An arginine at the very end of the target chain marked the binding site, joining the arginine before it in a positively charged tip to the last helix. The target was a DUF1570 domain-containing protein from Blastopirellula, and the binder was a 116-residue nanobody, numbered here sequentially along its chain.

Target sequence: MTSGLILRFGLLAAFGATAGCALWNRTAPPPQSALVMPTIAAGNLIILADFPLPDDDAVRKDVESLRADLANNLQVPIEDVPIQVHLYQDADVYRQVVAQRFPQLTGRRAVFVNDASGAHVYAHWSDQVSTDLRHELTHAYLNANIGRLPLWLDEGLAEYFEVPPQPGRINPEHLPTLNGALQNGGWRPNLDRLATIDRPEAMTQLDYAESWLWIHYLMSGQQRGVITAKLAAESRQELVDPITLQIRHGNADAELAATQYLVAISRR

Starting nanobody: EVKLVESGGGLVQPGGSLRLSCAASGSVSSLIAMGWYRQTPGKQRDLVADILPDGNTIYGDSVKGRFTISRDNTKNTVYLQMNSLKPEDTAVYYCYGLTLTGEDYWGQGTQVTVSS

The two are predicted to dock like this:
Amino acid sequence: MTSGLILRFGLLAAFGATAGCALWNRTAPPPQSALVMPTIAAGNLIILADFPLPDDDAVRKDVESLRADLANNLQVPIEDVPIQVHLYQDADVYRQVVAQRFPQLTGRRAVFVNDASGAHVYAHWSDQVSTDLRHELTHAYLNANIGRLPLWLDEGLAEYFEVPPQPGRINPEHLPTLNGALQNGGWRPNLDRLATIDRPEAMTQLDYAESWLWIHYLMSGQQRGVITAKLAAESRQELVDPITLQIRHGNADAELAATQYLVAISRR
Amino acid sequence: EVKLVESGGGLVQPGGSLRLSCAASGSVSSLIAMGWYRQTPGKQRDLVADILPDGNTIYGDSVKGRFTISRDNTKNTVYLQMNSLKPEDTAVYYCYGLTLTGEDYWGQGTQVTVSS
Repeated sequence: MTSGLILRFGLLAAFGATAGCALWNRTAPPPQSALVMPTIAAGNLIILADFPLPDDDAVRKDVESLRADLANNLQVPIEDVPIQVHLYQDADVYRQVVAQRFPQLTGRRAVFVNDASGAHVYAHWSDQVSTDLRHELTHAYLNANIGRLPLWLDEGLAEYFEVPPQPGRINPEHLPTLNGALQNGGWRPNLDRLATIDRPEAMTQLDYAESWLWIHYLMSGQQRGVITAKLAAESRQELVDPITLQIRHGNADAELAATQYLVAISRR
Repeated sequence: EVKLVESGGGLVQPGGSLRLSCAASGSVSSLIAMGWYRQTPGKQRDLVADILPDGNTIYGDSVKGRFTISRDNTKNTVYLQMNSLKPEDTAVYYCYGLTLTGEDYWGQGTQVTVSS
């Protein structure tokens, strides 16, 4: 009865990509009653837009394909849970809504919130909206179907699935970030350090990129069973060892393996 | 310095099989991946298969399910088992080695021809 009040914030790697001139856009708060415009449904997911969507069918198909993508790759059922997606045409309106309702999330391209009123995603309509929705809906579906995950695992999965299924499935922001850090000589993958980060505001852009690398490494090889077994156990609320121990059990030199993997995929 | 020597190429009929070998010598401990690329005239080299030190393998899409890369660490040798060969697999196959710093080493190449 008491666990329904746990507010979960799926923190957003997409935030760091947009540094724009946020200080000039303080003109008009959105009226809350004017934002109620139910437009389309994708099962139990409802999209509420403050403008007529230009292609309802494409947005709906993108959302439905993500559920299949998650279920197929993670090998756990991903149930069609109620989610409200709030889309804003004007970026200034979006920013004002987030600043008023979730001031700790200001500056993010999209946000996921799970509170007493349910699961909500907020995003502005942009060239990046498909990526942003896939990222936040990944948090929403993992939260609803699996539950609590270590921060790096939760964010790494969101960074992985924001890229649609395609050969290689490279995240175009993260691979260059990782290659630059590796070439500078001051960084290597370090899963134990990454796993100590328990607050989203403590994650750097490089921490998001490393989280993506670990998921990409594990999902594309023989070690994907470590992820799927962890998620299956969590979905059954089973007490299991930390996933970091399972990764090391499979390969004691996992950081070296992840580094070698990064160099190999960078050749592609 | 790493030296890579391929063997096992040749002529085979469609649907047939062939096994390539690549022996590495020299500073072999510097390698973080070994594998195979192939090239047809006038085209870029395409990845066929890689094997990493932890045994993880990466295949080009056109060969998945038909080709298998393996390694014998005692001989510093990688193998490419090619089954269900098609005329499209006709190419020069190059053994390839990659270091952690991104340096490439290439064998001389061995011709594989799939033709009736």

Nothing was tested at the bench, and all structures and changes in binding came from computation. In the starting model, the nanobody's Asp50 and Asp104 formed salt bridges with the target's Arg268 and Arg267, respectively. Binder residues Ile32, Leu52, Pro53 and Leu98 covered the helix around target Gln260, Tyr261 and Val263. Each candidate was made from the reference, the best design up to that point, and compared with it.

## Candidate 1: Ile32Arg

With Ile32Arg introduced, the predicted affinity for the target fell. Ile32, in CDR1, had rested against target Gln260 and Val263, and the variant could not be placed reliably. A long, charged side chain was probably a poor match for this uncharged patch of helix.

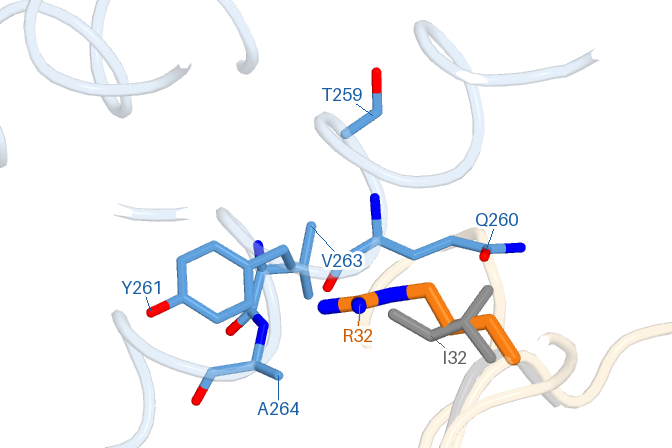
Ile32Arg is overlaid on the reference pose near target Gln260 and Val263, with the old side chain gray, the new one orange and target residues blue. Only one of the repeated predictions is pictured each time, with dashes for its possible hydrogen bonds; the discussion ignores those that don't recur across predictions.

## Candidate 2: Leu100Ala

As long as Leu100Ala was included, the binder was expected to underperform the reference. Leu100, in CDR3, had only grazed target Thr259 and Val263, yet its truncation left the binding mode uncertain. The leucine may have sheltered the edge of the interface or supported its own loop.

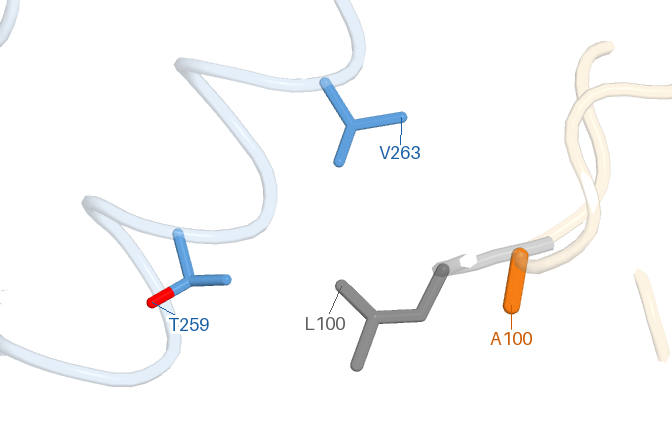
Leu100Ala is shown with target Thr259 and Val263.

## Candidate 3: Pro53Gln

The Pro53Gln variant was predicted to bind more tightly than the reference. Pro53, in CDR2, had lain against target Gln260. Glutamine preserved that contact and added a hydrogen bond to the same residue, which proline cannot donate. This polar pairing plausibly explained the gain, and the mutation was carried forward.

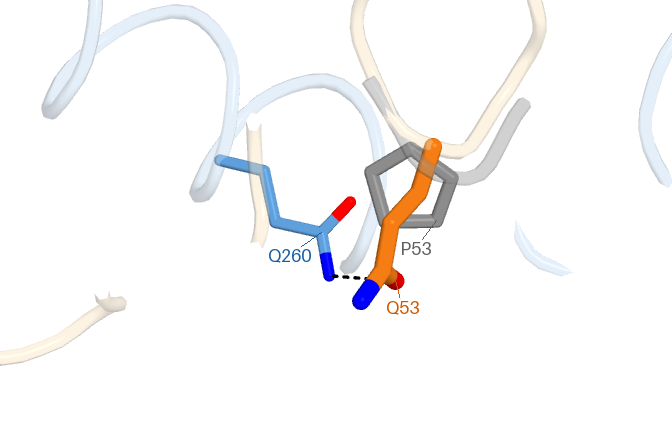
Pro53Gln is shown with target Gln260.

## Candidate 4: Ile58Glu/Tyr96Pro/Glu103Ala

For the Ile58Glu/Tyr96Pro/Glu103Ala variant, modelled binding deteriorated sharply. Ile58, in CDR2, had contacted target Tyr261 and Arg268. In CDR3, Tyr96 had brushed target Arg267, while Glu103 had no lasting partner. No dependable complex emerged, and the loss could not be assigned to any one mutation.

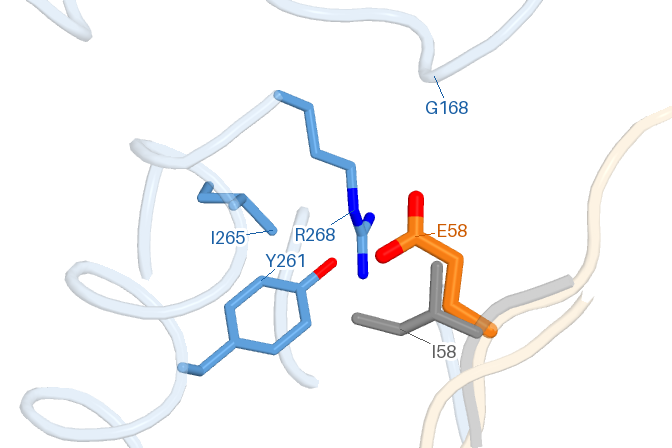
Ile58Glu is overlaid on the reference pose near target Tyr261, Ile265 and Arg268.

## Candidate 5: Glu103Ala

In the Glu103Ala variant, predicted recognition of the target was about equal to that of the reference. The glutamate had made no stable contact, and alanine came only marginally within reach of target Arg267. This acid appeared dispensable, but its removal offered no advantage and was not retained.

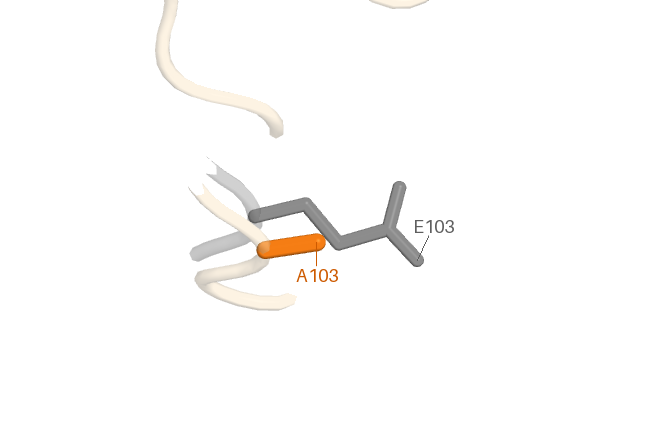
Glu103Ala is shown with no target residue close enough to be drawn.

## Candidate 6: Ile32Val/Gln53Ser/Glu103Ala

The complex with the Ile32Val/Gln53Ser/Glu103Ala variant was computed to be much weaker than the reference complex. Its geometry was uncertain. Ile32 and Gln53 had both contacted target Gln260, and shortening them together may have loosened the hold on the helix. Glu103Ala had been neutral alone, but the other two mutations were not separated.

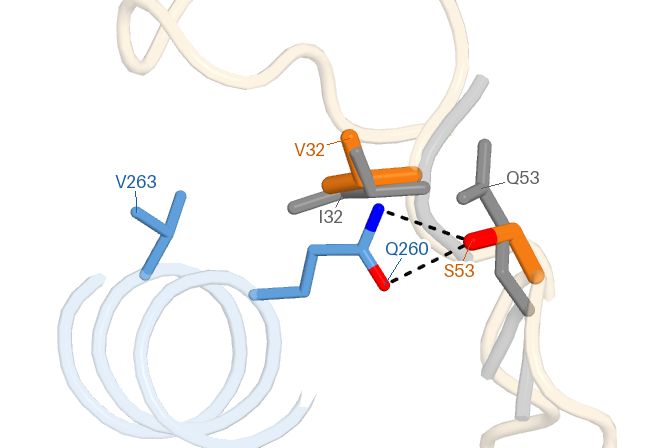
Ile32Val and Gln53Ser are shown with target Gln260 and Val263.

## Candidate 7: Ile32Ala

Introducing Ile32Ala lowered the predicted affinity. The model no longer settled on a clear orientation for the nanobody. In this background, a methyl group apparently could not replace the contact that isoleucine had made with target Gln260 and Val263.

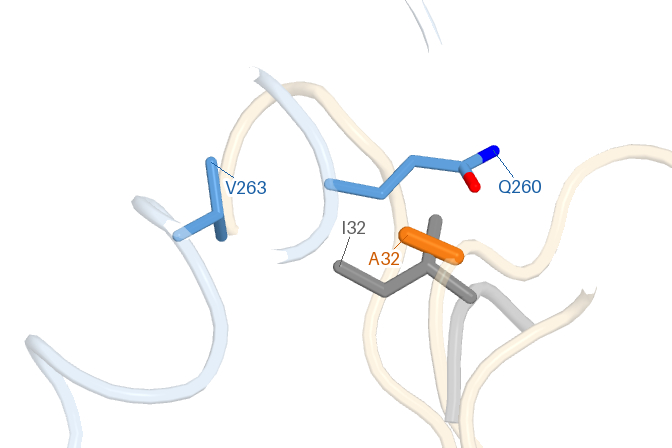
Ile32Ala is shown with target Gln260 and Val263.

## Candidate 8: Ile32Val/Leu98Ile/Leu100Tyr

A binder carrying Ile32Val/Leu98Ile/Leu100Tyr was expected to fall far short of the reference. All three original residues had met target Val263, and Leu98, in CDR3, had also reached target Ala264 and Arg267. The variant had no trustworthy placement. The replacements remained largely hydrophobic, suggesting that shape mattered here, although their individual effects were unresolved.

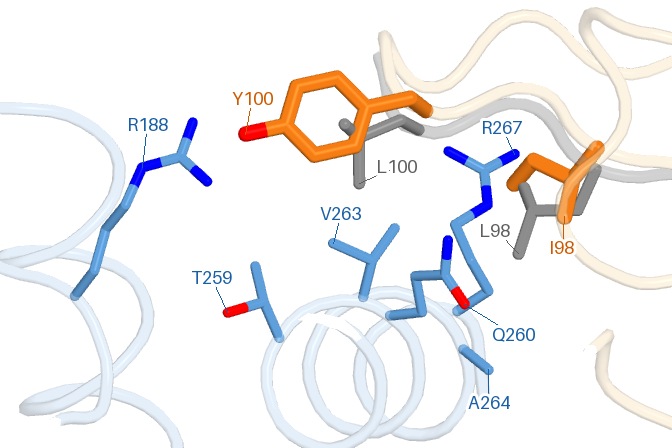
Leu98Ile and Leu100Tyr are overlaid on the reference pose near target Gln260, Val263, Ala264 and Arg267.

## Candidate 9: Asp50Tyr

The Asp50Tyr variant was predicted to bind far less tightly than the reference. Asp50, in CDR2, had formed a salt bridge with target Arg268, and no credible complex was obtained with tyrosine. The loss of negative charge, the bulk of the ring, or both probably disrupted the seat of the terminal arginine.

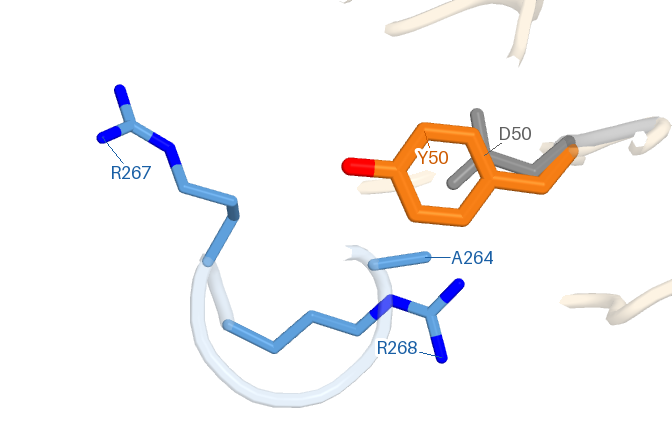
Asp50Tyr is overlaid on the reference pose near target Ala264, Arg267 and Arg268.

## Candidate 10: Tyr96Pro

For the Tyr96Pro variant, computed binding worsened. Proline gave up the tyrosine's faint contact with target Arg267, while the backbone of binder Thr99 gained a hydrogen bond to that arginine. Proline restricts the backbone and may have rearranged CDR3, but the contacts did not account for the net loss.

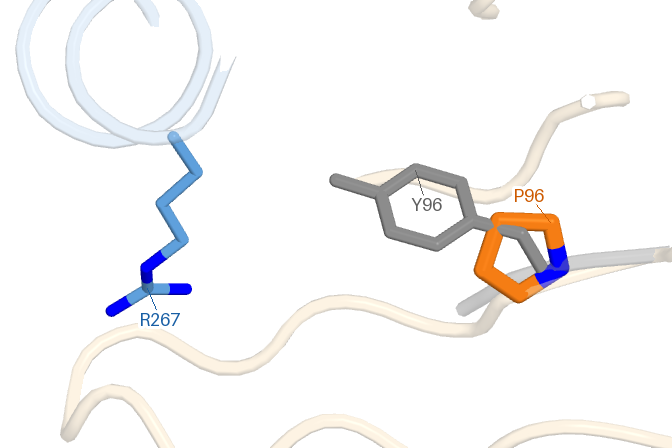
Tyr96Pro is shown with target Arg267.

## Candidate 11: Asn56Lys

In the Asn56Lys variant, predicted recognition was much poorer than in the reference. Asn56, in CDR2, had lightly touched target Tyr217, Ser220, Gly221 and Gln222, where a helix runs into a loop. The lysine variant could not be positioned with confidence. Its length may have crowded this corner, and its charge may have been unwelcome near the target's arginines.

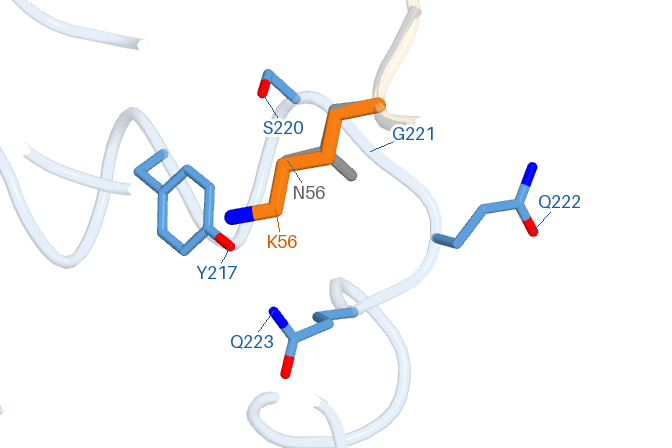
Asn56Lys is overlaid on the reference pose near target Tyr217, Ser220, Gly221 and Gln222.

## Candidate 12: Asp104Ser

The modelled complex with the Asp104Ser variant was far weaker than that with the reference. Asp104, in CDR3, had formed a salt bridge with target Arg267, which neutral serine cannot do, and the binding mode became ill defined. The contrast with Glu103Ala suggested that an acid's placement mattered more than the loop's net charge.

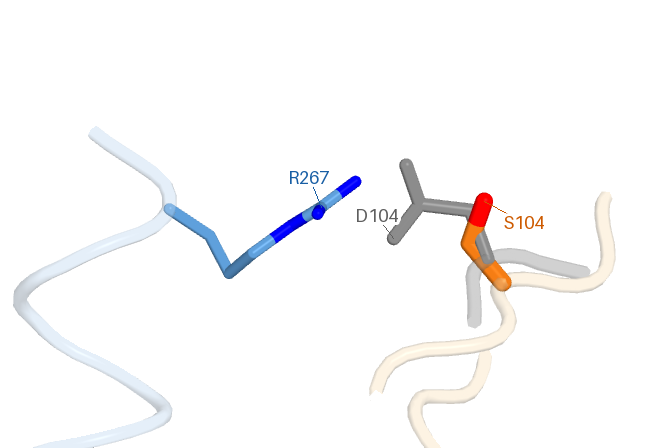
Asp104Ser is overlaid on the reference pose near target Arg267.

## Candidate 13: Ile32Ala/Ile58Glu/Tyr96Pro

With Ile32Ala/Ile58Glu/Tyr96Pro introduced, the predicted affinity rose greatly, and all three mutations entered the reference. Ala32 still contacted target Gln260 and Val263. Glu58 left target Tyr261 but remained against Arg268, bringing an acid beside that positive charge. Pro96 had no steady partner.

Elsewhere, the binder's Thr99 gained a backbone hydrogen bond to target Arg267, and its Leu100 reached target Leu182. Binder residues Leu52, Gln53 and Asp61 lost packing against target Ala264, Gln260 and Pro167, respectively. Ile32Ala and Tyr96Pro had each been unfavorable alone, as had Ile58Glu in another combination. The benefit therefore seemed to depend on the mutations acting together, in a way the contacts did not fully explain.

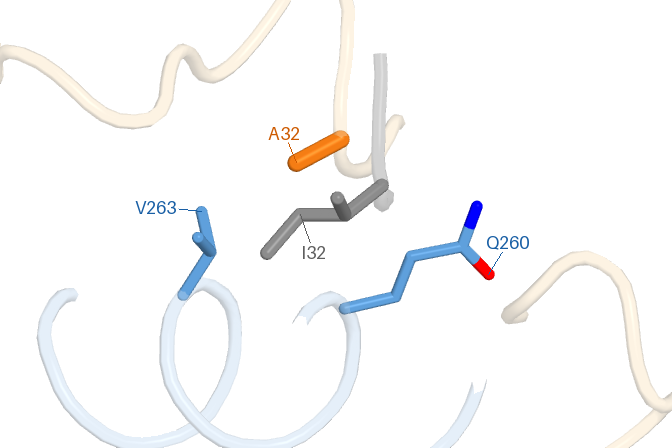
Ile32Ala is shown near target Gln260 and Val263, with the earlier binder overlaid on the new pose.

## Candidate 14: Asp54Asn

With Asp54Asn included, the binder was expected to outbind the reference, and the mutation was kept. Asp54, in CDR2, had hydrogen-bonded to target Tyr217 and touched Ala257. Asn54 bonded to the target's Tyr217 backbone and Ser220, formed a main-chain hydrogen bond with Gln222, and nestled against Tyr217, Gly221 and Tyr261. Unlike a charged aspartate, asparagine can donate hydrogen bonds from its side chain, which probably suited the carbonyls exposed at this helix end.

The nanobody also shifted. Its Ser29 and Leu31 backbones gained hydrogen bonds to target Gln260, and Leu52 regained target Ala264. Binder Leu47 left target Arg268, and the hydrogen bonds from Gln53 to target Gln260 and from Thr99 to target Arg267 disappeared.

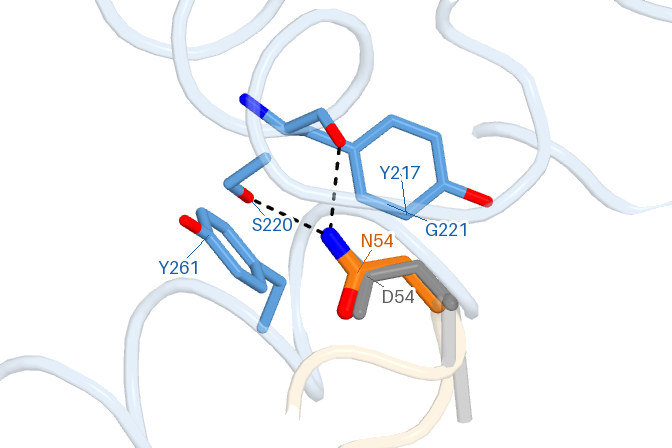
Asp54Asn is shown near target Tyr217, Ser220, Gly221 and Tyr261, with the earlier binder overlaid on the new pose.

## Candidate 15: Leu31Arg

The Leu31Arg variant was predicted to bind much less tightly than the reference, and its placement was unreliable. Leu31, in CDR1, had bonded to target Gln260 through its backbone, which arginine could in principle also do. That contact thus left the loss unexplained, though the leucine may have helped shape the loop.

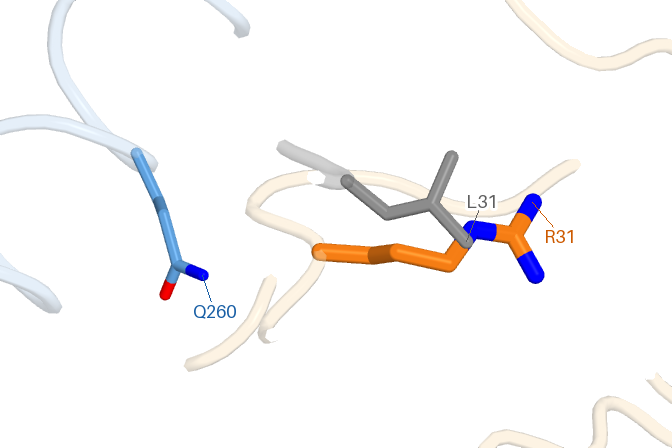
Leu31Arg is overlaid on the reference pose near target Gln260.

## Candidate 16: Ala32Leu

For the Ala32Leu variant, computed binding deteriorated severely. Ala32 had sat against target Gln260 and Val263, and leucine yielded no well-defined complex. Although isoleucine had been preferred to alanine earlier, the later arrangement, with the CDR1 backbone bonded to the helix, probably left too little room for leucine.

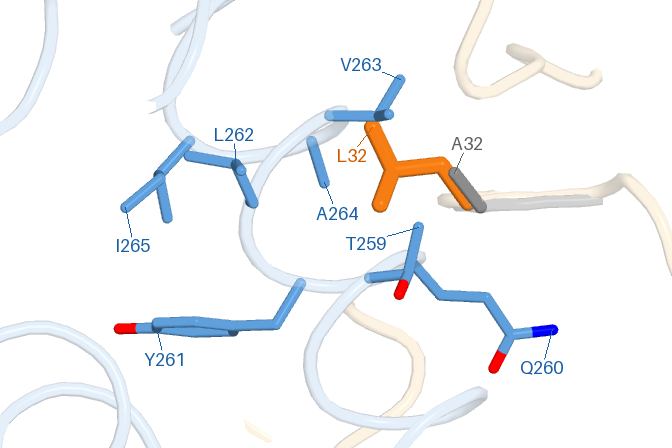
Ala32Leu is overlaid on the reference pose near target Gln260, Val263 and Ala264.

## Final design and preferences of the site

The best design was candidate 14, carrying Ile32Ala/Pro53Gln/Asp54Asn/Ile58Glu/Tyr96Pro. It was predicted to bind far better than the starting nanobody, with moderate confidence in the interface.

Final nanobody: EVKLVESGGGLVQPGGSLRLSCAASGSVSSLAAMGWYRQTPGKQRDLVADILQNGNTEYGDSVKGRFTISRDNTKNTVYLQMNSLKPEDTAVYYCPGLTLTGEDYWGQGTQVTVSS

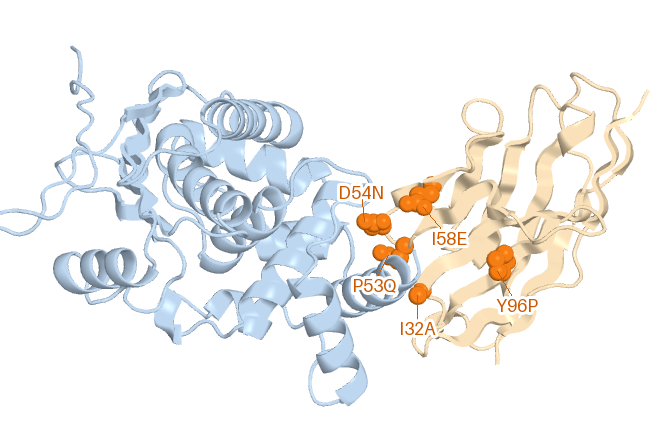
The final complex is shown with the target pale blue, the binder pale orange and the side chains that differ from the start as orange spheres.

The predictions favored acids placed directly against the target's terminal arginines: binder Asp50 and Glu58 formed salt bridges with Arg268, and Asp104 with Arg267. At the target's Tyr217 to Gln222 corner, they favored compact, neutral amides. Binder Asn54 and Asn56 both hydrogen-bonded to the target backbone there, and Asn56 also bonded to Arg268.

Along the last helix, the preferred designs kept leucines at binder positions 52, 98 and 100, covering the face from target Thr259 to Arg268. Target Gln260 was met by binder Gln53 and the CDR1 backbone. Position 32 needed a nonpolar side chain sized to its background, and alanine there was favored only once Glu58 and Pro96 accompanied it. The predictions argued against replacing Asp50 or Asp104, truncating Leu100, enlarging Ala32 in the final arrangement, or placing long, positively charged side chains at binder positions 31, 32 or 56.